Sequential replacements in a nanobody directed at a BFN domain-containing protein

The target was a BFN domain-containing protein, of which the sequence shown may be a single domain.

Target sequence: MLHKVDILGLALDQDSKTPILVLKTVDTQETIPIWIGLLEATAIASALQEVHFERPMTHDLFKNFIAMMHVDVERIEVCDLKENTFYARIYFASGDNEFSIDARPSDAVAMAVRFSAPVFVDEKVIAALKPDGGARTYEVKDKSEEGKKWAEYLASLSPDDFGKYKV

Starting nanobody sequence: QVQLVESGGGLVQPGGSLRLSCAASRSSRRIVEMGWYRQAPGKERESVASHLSGGRIDYADSVKGRFTISRDNAKNTVYLQMNSLKPEDTAVYYCTTILRGVSDESWGQGTQVTVSS

Predicted structure:
Amino acid sequence: MLHKVDILGLALDQDSKTPILVLKTVDTQETIPIWIGLLEATAIASALQEVHFERPMTHDLFKNFIAMMHVDVERIEVCDLKENTFYARIYFASGDNEFSIDARPSDAVAMAVRFSAPVFVDEKVIAALKPDGGARTYEVKDKSEEGKKWAEYLASLSPDDFGKYKV
Amino acid sequence: QVQLVESGGGLVQPGGSLRLSCAASRSSRRIVEMGWYRQAPGKERESVASHLSGGRIDYADSVKGRFTISRDNAKNTVYLQMNSLKPEDTAVYYCTTILRGVSDESWGQGTQVTVSS
């Protein structure tokens, strides 16, 4: 079962310094946090705030290409959570044809905001974030586990810069 | 705004069948989803079935195998075939739609379904 979500905004994980995309189900009012990269957070934030850059960023370039091809973004779905990795799909329409591609949730949401397309989350993603089968308190999360790996990698490359870019 | 007109509700005995239909008025905006919610007295509203663009269909676990949603895109109409009805299916059934570029769902007025002997 898919649930329509609102994009509440972006937050910062104080421990890992990793941006968090915050979604909220419209019907059940459940909060879904998704840890994302800084650059991806910037792409989402710029679209939400309608910030215009002098040169098109990658997501704006992609939007321009899609629009030039007379393609629309119908919706996006956050469809799976496996091993601390969220999976999404972007659904497109071109005339009577419909098709979809795999995407990171951050990129899918960045495109959804640019096209004013609805965002959905699959119930199994919500269940995987909740403790045990839909009830309780459970925390798993190493939601920042991928971010920790990226932060460690970046720190190994440039000591002066690694405090700025935690993923 | 899209207007939604439901029909097909009524009184039926347990084990019986009903077919709900919902016609959406014309809109310049593309329909992303048409679906059904229900609300029983004293209970929260729940999703029953949805039909998304691209042909994805979802059902609540409580109705899987008994209810079938279908959509006629040419008529902007969605149907809910309800078979093997149980007293627990008694509720007001609401048609819903999501239009591309519109943040709020549109809702019909609802149609009463009553399953009792």
């Amino acid at each position: 079962m898919l649930h329509k979500v609102d994009i509440l905004g972006l937050a910062l994980d104080q421990d890992s310094k990793t941006p968090i995309l915050v979604l909220k189900t419209v019907d059940t009012q459940e909060t879904i946090p998704i840890w994302i990269g800084l650059l991806e957070a910037t792409a989402i934030a710029s679209a939400l705030q309608e910030v215009h850059f002098e040169r098109p960023m990658t997501h704006d370039l992609f939007k321009n290409f899609i629009a030039m091809m007379h393609v629309d973004v119908e919706r996006i779905e956050v469809c799976d959570l496996k091993e601390n990795t969220f999976y999404a799909r972007i659904y497109f329409a071109s005339g009577d044809n419909e098709f979809s591609i795999d995407a990171r949730p951050s990129d899918a949401v960045a495109m959804a905001v640019r096209f004013s397309a609805p965002v959905f989350v699959d119930e199994k993603v919500i269940a995987a974030l909740k403790p045990d089968g839909g009830a309780r308190t459970y925390e798993v999360k190493d939601k920042s586990e991928e971010g920790k790996k990226w932060a460690e990698y970046l720190a190994s490359l440039s000591p002066d810069d690694f405090g700025k870019y935690k993923v | 705004q899209v207007q939604l007109v439901e029909s097909g509700g009524g009184l039926v005995q347990p084990g019986g069948s009903l077919r709900l239909s919902c016609a959406a008025s014309r809109s310049s905006r593309r329909i992303v989803e048409m679906g059904w919610y229900r609300q029983a007295p004293g209970k929260e509203r729940e999703s029953v079935a949805s039909h998304l663009s691209g042909g994805r269909i979802d059902y609540a676990d409580s109705v899987k195998g008994r209810f079938t949603i279908s959509r006629d895109n040419a008529k902007n109409t969605v149907y809910l075939q309800m078979n093997s009805l149980k007293p627990e299916d008694t509720a007001v059934y609401y048609c819903t739609t999501i239009l591309r570029g519109v943040s709020d769902e549109s809702w019909g007025q609802g149609t009463q379904v009553t399953v009792s002997s």

Every structure and every effect on binding described here is presumably a reasonable estimate from a structure prediction model, and none was measured. Residues of both chains are numbered sequentially along the sequences shown, not by an antibody scheme.

The first design carried Leu52→Ile, in CDR2 of the nanobody. In the starting design, which served as the first running best, Leu52 packed against Leu2, Arg75 and Phe120 of the target. The replacement was computed to be neutral, and the running best was left unchanged. Ile52 kept its packing on Leu2 and Arg75 but not on Phe120. The two side chains are similar in size and equally greasy, which probably accounts for the small effect.

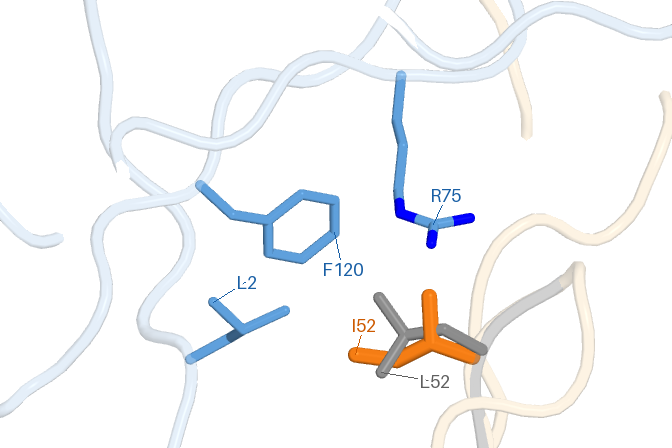
Close-up of Leu52→Ile, with the old side chain in gray, the new one in orange and target residues Leu2, Arg75 and Phe120 in blue. Throughout, dashed lines are the polar contacts of just the one model drawn; the text goes by what most predictions agree on, which may be fewer bonds.

The next design carried Asp58→Leu, near the end of CDR2. Asp58 packed on target Met1, and its side chain hydrogen-bonded to the backbone of target Leu2. This replacement was computed to be strongly unfavorable and was not kept. The model could not place the variant reliably, so no new contacts can be described. Leucine cannot form a side-chain hydrogen bond, and that loss is a likely part of the penalty.

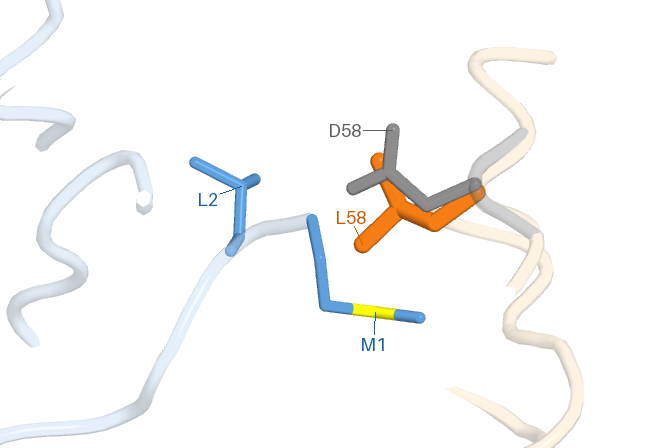
Close-up of Asp58→Leu, with the variant laid onto the pose of the earlier design and target residues Met1 and Leu2 drawn.

Asp58→Thr was tested at the same position, again in place of the aspartate that touched Met1 and the backbone of Leu2. It was computed to be unfavorable, though less severely than leucine, and Asp58 stayed. The predicted placement was again too uncertain to read contacts from. Threonine is polar but uncharged, so a hydroxyl group was probably not an adequate substitute for the carboxylate here.

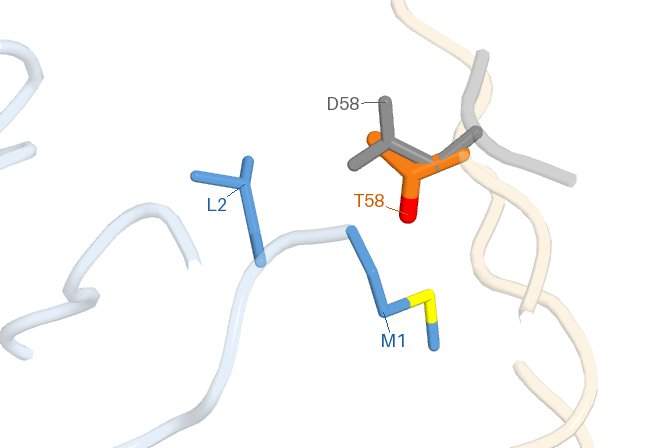
Close-up of Asp58→Thr, with target residues Met1 and Leu2 drawn.

A third replacement at this position, Asp58→Arg, reversed the charge of the side chain that met Met1 and Leu2. Its effect was computed to be strongly unfavorable, and the running best still carried Asp58. No dependable contacts were predicted for Arg58. Arginine is polar and can hydrogen-bond, so the likelier problem was its much greater size, its opposite charge, or both.

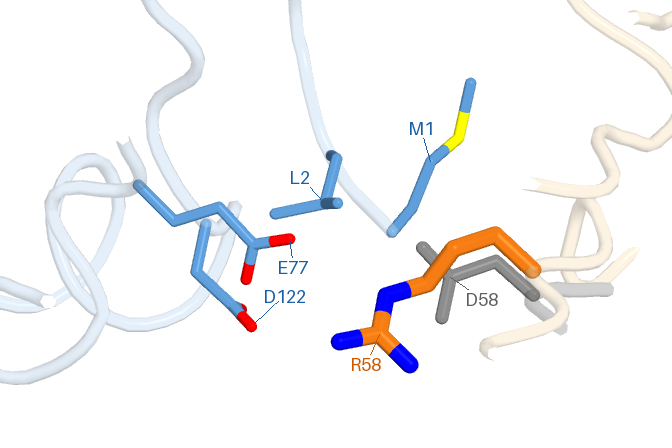
Close-up of Asp58→Arg, with target residues Met1, Leu2, Glu77 and Asp122 drawn.

Attention moved to Gly54, also in CDR2, with the replacement Gly54→Asp. Having no side chain, Gly54 met the target through its backbone, which hydrogen-bonded to Glu98. The design was computed to be strongly unfavorable and was set aside. Its interface could not be modelled with confidence. An acidic side chain introduced beside the target's own acidic Glu98 would be expected to meet repulsion.

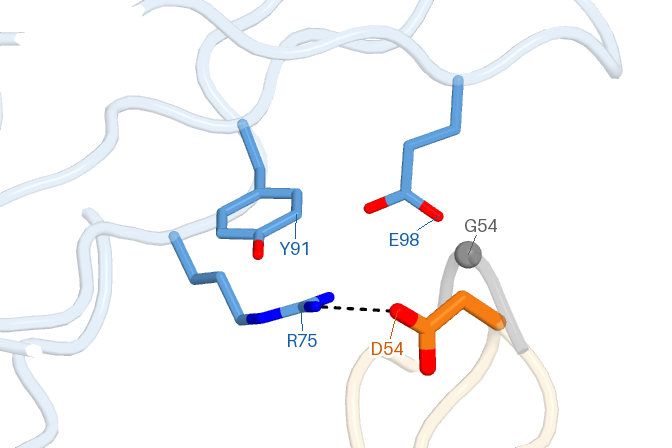
Close-up of Gly54→Asp, with target residues Arg75, Tyr91 and Glu98 drawn.

Arg56→Ser followed, in the same loop. Arg56 packed on target Leu2 and formed salt bridges with Glu77 and Asp122. Losing it was computed to be strongly unfavorable, and the arginine was retained. The variant had no trustworthy predicted pose. Serine is short and uncharged, so it could not replace the salt bridges to the two acidic target residues, which is the probable reason for the result.

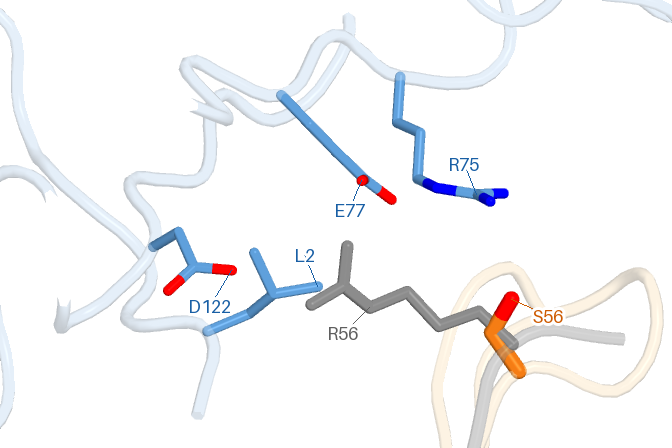
Close-up of Arg56→Ser, with target residues Leu2, Arg75, Glu77 and Asp122 drawn.

Gly54→Lys returned to the glycine whose backbone hydrogen-bonded to Glu98, this time adding a basic side chain. The replacement was computed to be unfavorable, by a smaller margin than aspartate, and Gly54 remained. Once more the contacts were too uncertain to report. Opposite charge to Glu98 may have softened the penalty, but it did not remove it, which suggests that a side chain of any size was poorly accommodated.

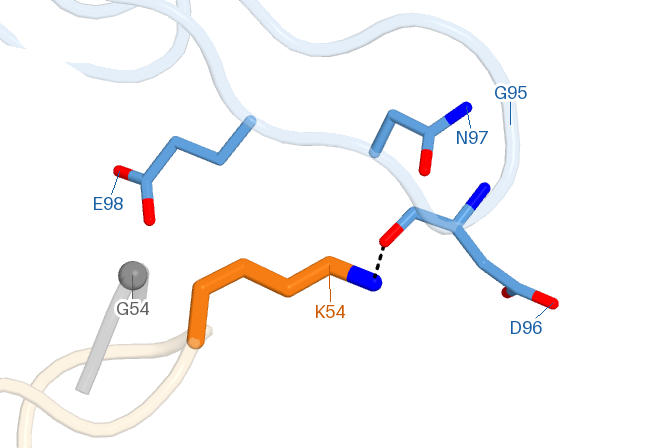
Close-up of Gly54→Lys, with target residues Gly95, Asp96, Asn97 and Glu98 drawn.

In CDR3, the design Ile98→Pro replaced an isoleucine that packed on target Lys4, Pro118 and Phe120. It was computed to be strongly unfavorable, and Ile98 was kept. No reliable arrangement of the variant emerged. Proline is smaller than isoleucine and restricts the backbone, so both the packing and the shape of the loop may have suffered; the prediction does not separate the two.

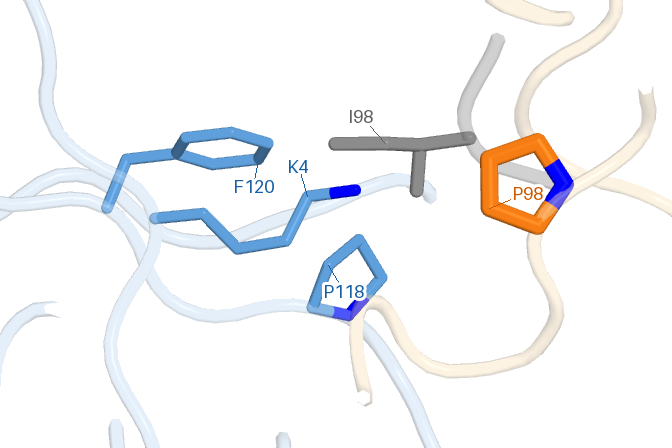
Close-up of Ile98→Pro, with target residues Lys4, Pro118 and Phe120 drawn.

Arg56→Val tested a hydrophobic side chain where Arg56 packed on Leu2 and paired with Glu77 and Asp122. As computed, the change was strongly unfavorable, so the running best did not change. The pose was again unreliable. Valine could in principle still pack against Leu2, but it carries no charge to offer the acidic pair, and this probably outweighed any greasy contact.

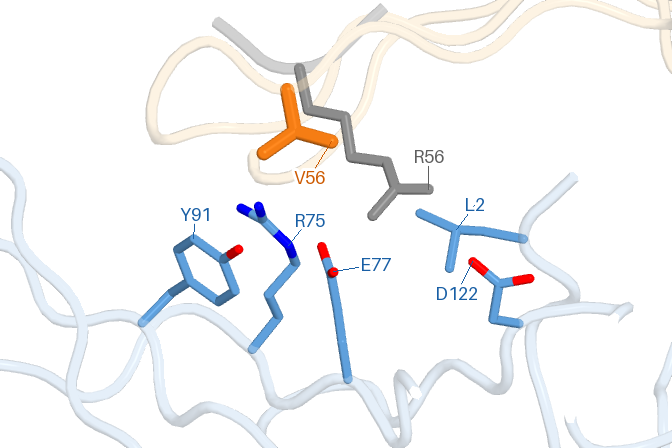
Close-up of Arg56→Val, with target residues Leu2, Arg75, Glu77, Tyr91 and Asp122 drawn.

Ser50→Gly altered a CDR2 residue that made only slight contact with target Met1. The replacement was computed to be neutral and was not carried forward. Gly50 had no lasting contact with the target. Elsewhere, Arg30 no longer packed on Glu74, Val32 no longer packed on Arg75 or Pro118, and the binder's Asp61 came near target Glu123, which has the same charge. The slight role of Ser50 fits the small effect, although these distant shifts are not explained by it.

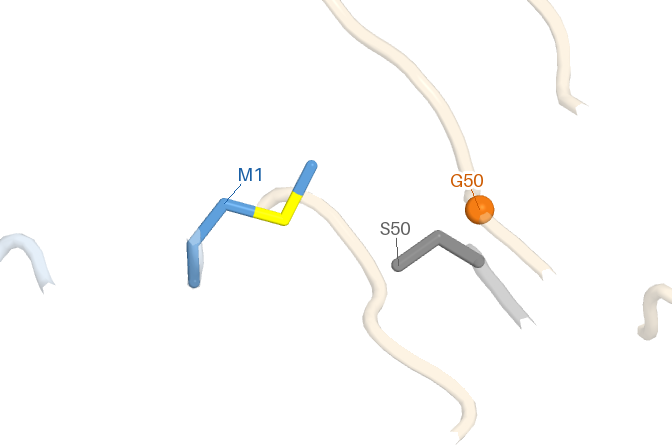
Close-up of Ser50→Gly, with target residue Met1 drawn.

Glu105→Tyr, late in CDR3, replaced a glutamate that had no steady contact with the target. This design was computed to be favorable and became the running best, so Tyr105 was carried into everything that followed. The new ring packed on target Val26 and Asp27. Tyr37 of the nanobody gained a hydrogen bond to Asp27, the Arg100 side chain gained one to the backbone of Phe115, and the backbone of Val102 gained one to Lys4. Arg30 lost its packing on Glu74 and its salt bridge with Glu98, and Val32 lost its packing on Arg75. An aromatic surface in place of an idle acidic group near Asp27 is a plausible source of the gain.

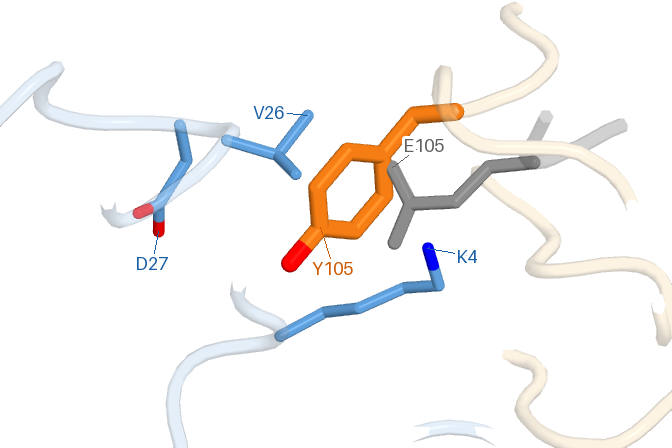
Close-up of Glu105→Tyr, with target residues Lys4, Val26 and Asp27 drawn.

With Tyr105 in place, Arg56→Tyr was tested. Arg56 still packed on Leu2 and still held its salt bridges to Glu77 and Asp122. The replacement was computed to be strongly unfavorable and was dropped. The model offered no confident contacts for Tyr56. Tyrosine is large and can hydrogen-bond, yet it lacks a positive charge, which again appears to be what the acidic pair required.

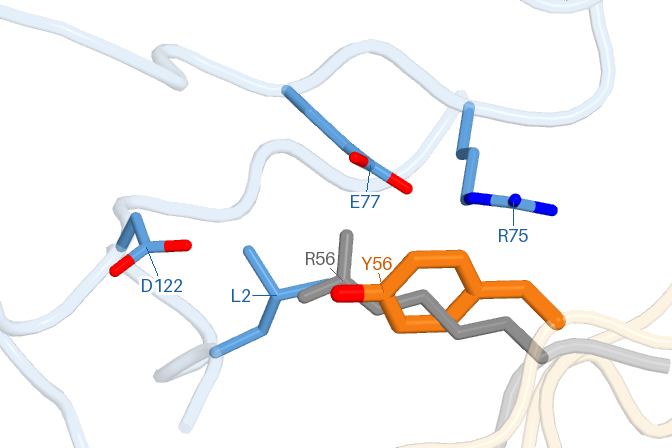
Close-up of Arg56→Tyr, with target residues Leu2, Arg75, Glu77 and Asp122 drawn.

Val102→Arg changed a CDR3 residue whose backbone hydrogen-bonded to target Lys4. Its effect was computed to be neutral, and valine stayed. The binder shifted on the target, and the backbone of Arg102 now hydrogen-bonded to the backbone of Ser116. Glu33 gained packing on Phe120, Ile98 on Pro118 and Arg100 on Asp72, while Val32 lost Pro118 and Phe120 and Tyr37 lost its hydrogen bond to Asp27. Gains and losses may simply have offset each other.

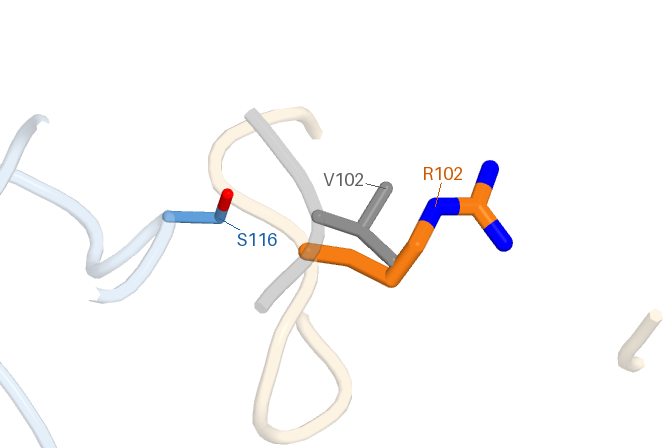
Close-up of Val102→Arg, with the old binder laid onto the new pose and target residue Ser116 drawn.

Val32→Tyr enlarged a CDR1 side chain that packed on target Pro118 and Phe120 in the running best. The result was computed to be strongly unfavorable, and Val32 was retained. Contacts of Tyr32 could not be assigned with any confidence. Tyrosine is much bulkier than valine, so the space beside these target residues was probably too small for it.

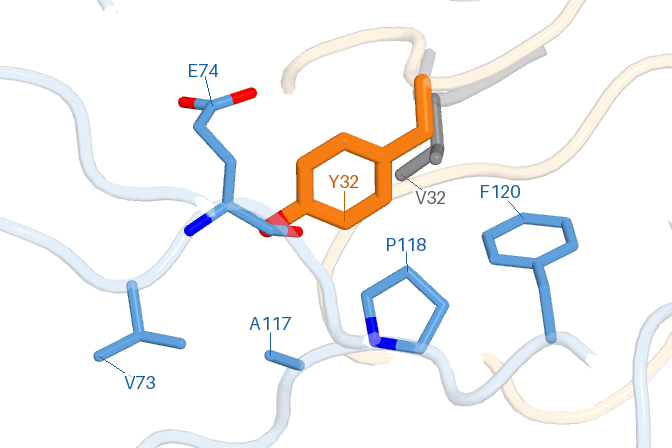
Close-up of Val32→Tyr, with target residues Val73, Glu74, Ala117, Pro118 and Phe120 drawn.

Gly101→Val introduced a branched side chain in CDR3, where Gly101 made only marginal contact with target Ser116. It was computed to be unfavorable, and the glycine was kept. Val101 touched Ser116 just as lightly. Ile98 and Ser103 gained packing on Pro118, and Arg100 on Ala117, but Val32 lost Phe120, Tyr37 lost its hydrogen bond to Asp27, and the Val102 backbone lost its bond to Lys4. The added bulk probably disturbed the neighbors more than it helped at its own position.

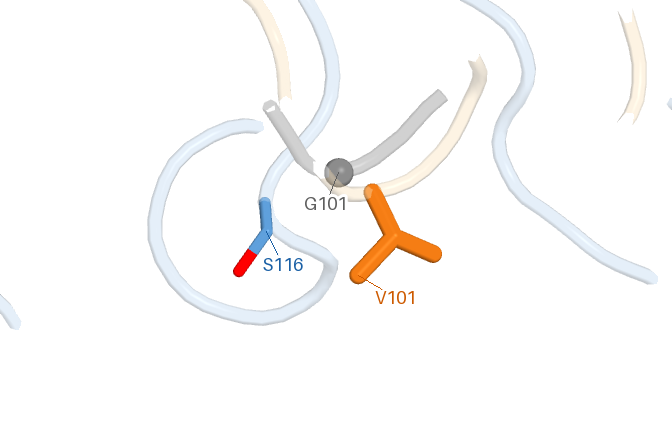
Close-up of Gly101→Val, with the old binder laid onto the new pose and target residue Ser116 drawn.

Arg100→Thr replaced a CDR3 arginine that formed a salt bridge with target Asp72 and whose side chain hydrogen-bonded to the backbone of Val73, Phe115 and Ser116. The replacement was computed to be favorable, and Thr100 joined Tyr105 in the running best. Thr100 packed on Glu74. Arg30 gained packing on Ala93 and Gly95 and a side-chain hydrogen bond to the backbone of Gly95, but lost its salt bridge with Glu74; Val32 lost its packing on Pro118 and Phe120. The contacts alone do not explain why so many lost interactions were outweighed, though the smaller side chain may have given Arg30 room to settle.

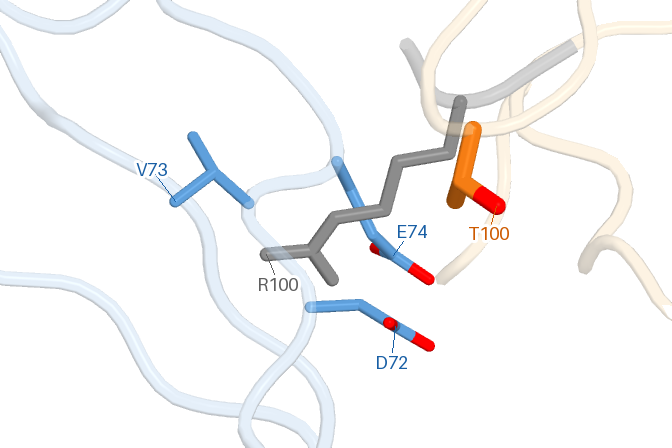
Close-up of Arg100→Thr, with the old binder laid onto the new pose and target residues Asp72, Val73 and Glu74 drawn.

Val102→Asn was made on this background, in which the backbone of Val102 hydrogen-bonded to the backbone of Ser116. It was computed to be favorable, and Asn102 was carried forward with Thr100 and Tyr105. The backbone bond to Ser116 persisted, Ser103 gained packing on Ala117, and Arg30 lost its packing on Gly95. These modest changes do not account clearly for the gain; a polar side chain may simply have suited this position better than a greasy one.

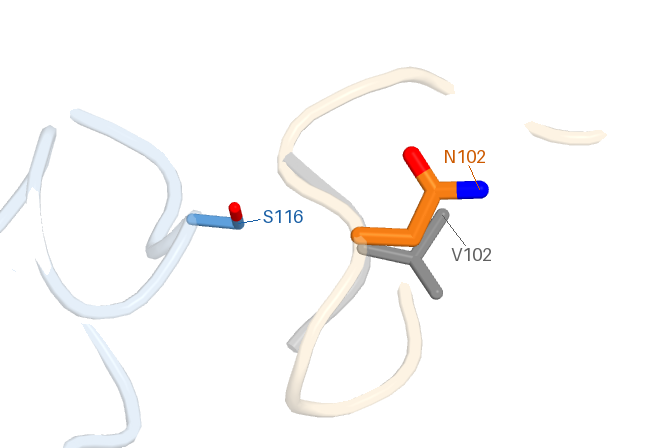
Close-up of Val102→Asn, with target residue Ser116 drawn.

This last design was the overall best. It combined Glu105→Tyr, Arg100→Thr and Val102→Asn, and together they were computed to be strongly favorable relative to the starting design.

Final nanobody sequence: QVQLVESGGGLVQPGGSLRLSCAASRSSRRIVEMGWYRQAPGKERESVASHLSGGRIDYADSVKGRFTISRDNAKNTVYLQMNSLKPEDTAVYYCTTILTGNSDYSWGQGTQVTVSS

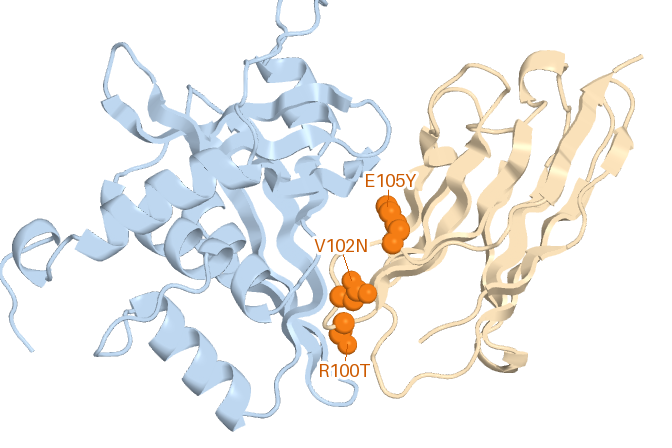
The whole final complex, with the target in pale blue, the nanobody in pale orange and the side chains that differ from the starting design as orange spheres.

Taken together, the predictions favor a binder that meets this target's acidic residues with a well-placed positive charge. Arg56, facing Glu77 and Asp122, was the clearest case: small polar, hydrophobic and aromatic replacements were all strongly unfavorable. Asp58 should stay acidic beside Met1 and Leu2, since neither a greasy, a small polar nor a basic side chain replaced it. Position 54 favors glycine, as both acidic and basic side chains were penalized, and position 101 likewise did not welcome valine. Compact hydrophobic side chains are favored at positions 32 and 98, where tyrosine and proline, respectively, fared badly, while position 52 accepted leucine or isoleucine alike. Position 50 tolerated glycine. An aromatic residue is favored at position 105, near Val26, Asp27 and Lys4. At position 100, threonine was preferred to arginine, a reminder that a salt bridge in the model is not always worth keeping. At position 102, asparagine was favorable and arginine neutral, but they were tested on different backgrounds, so that comparison remains tentative. What the predictions advise against is bulk next to Pro118 and Phe120, any side chain at position 54, and the loss of charge opposite Glu77 and Asp122.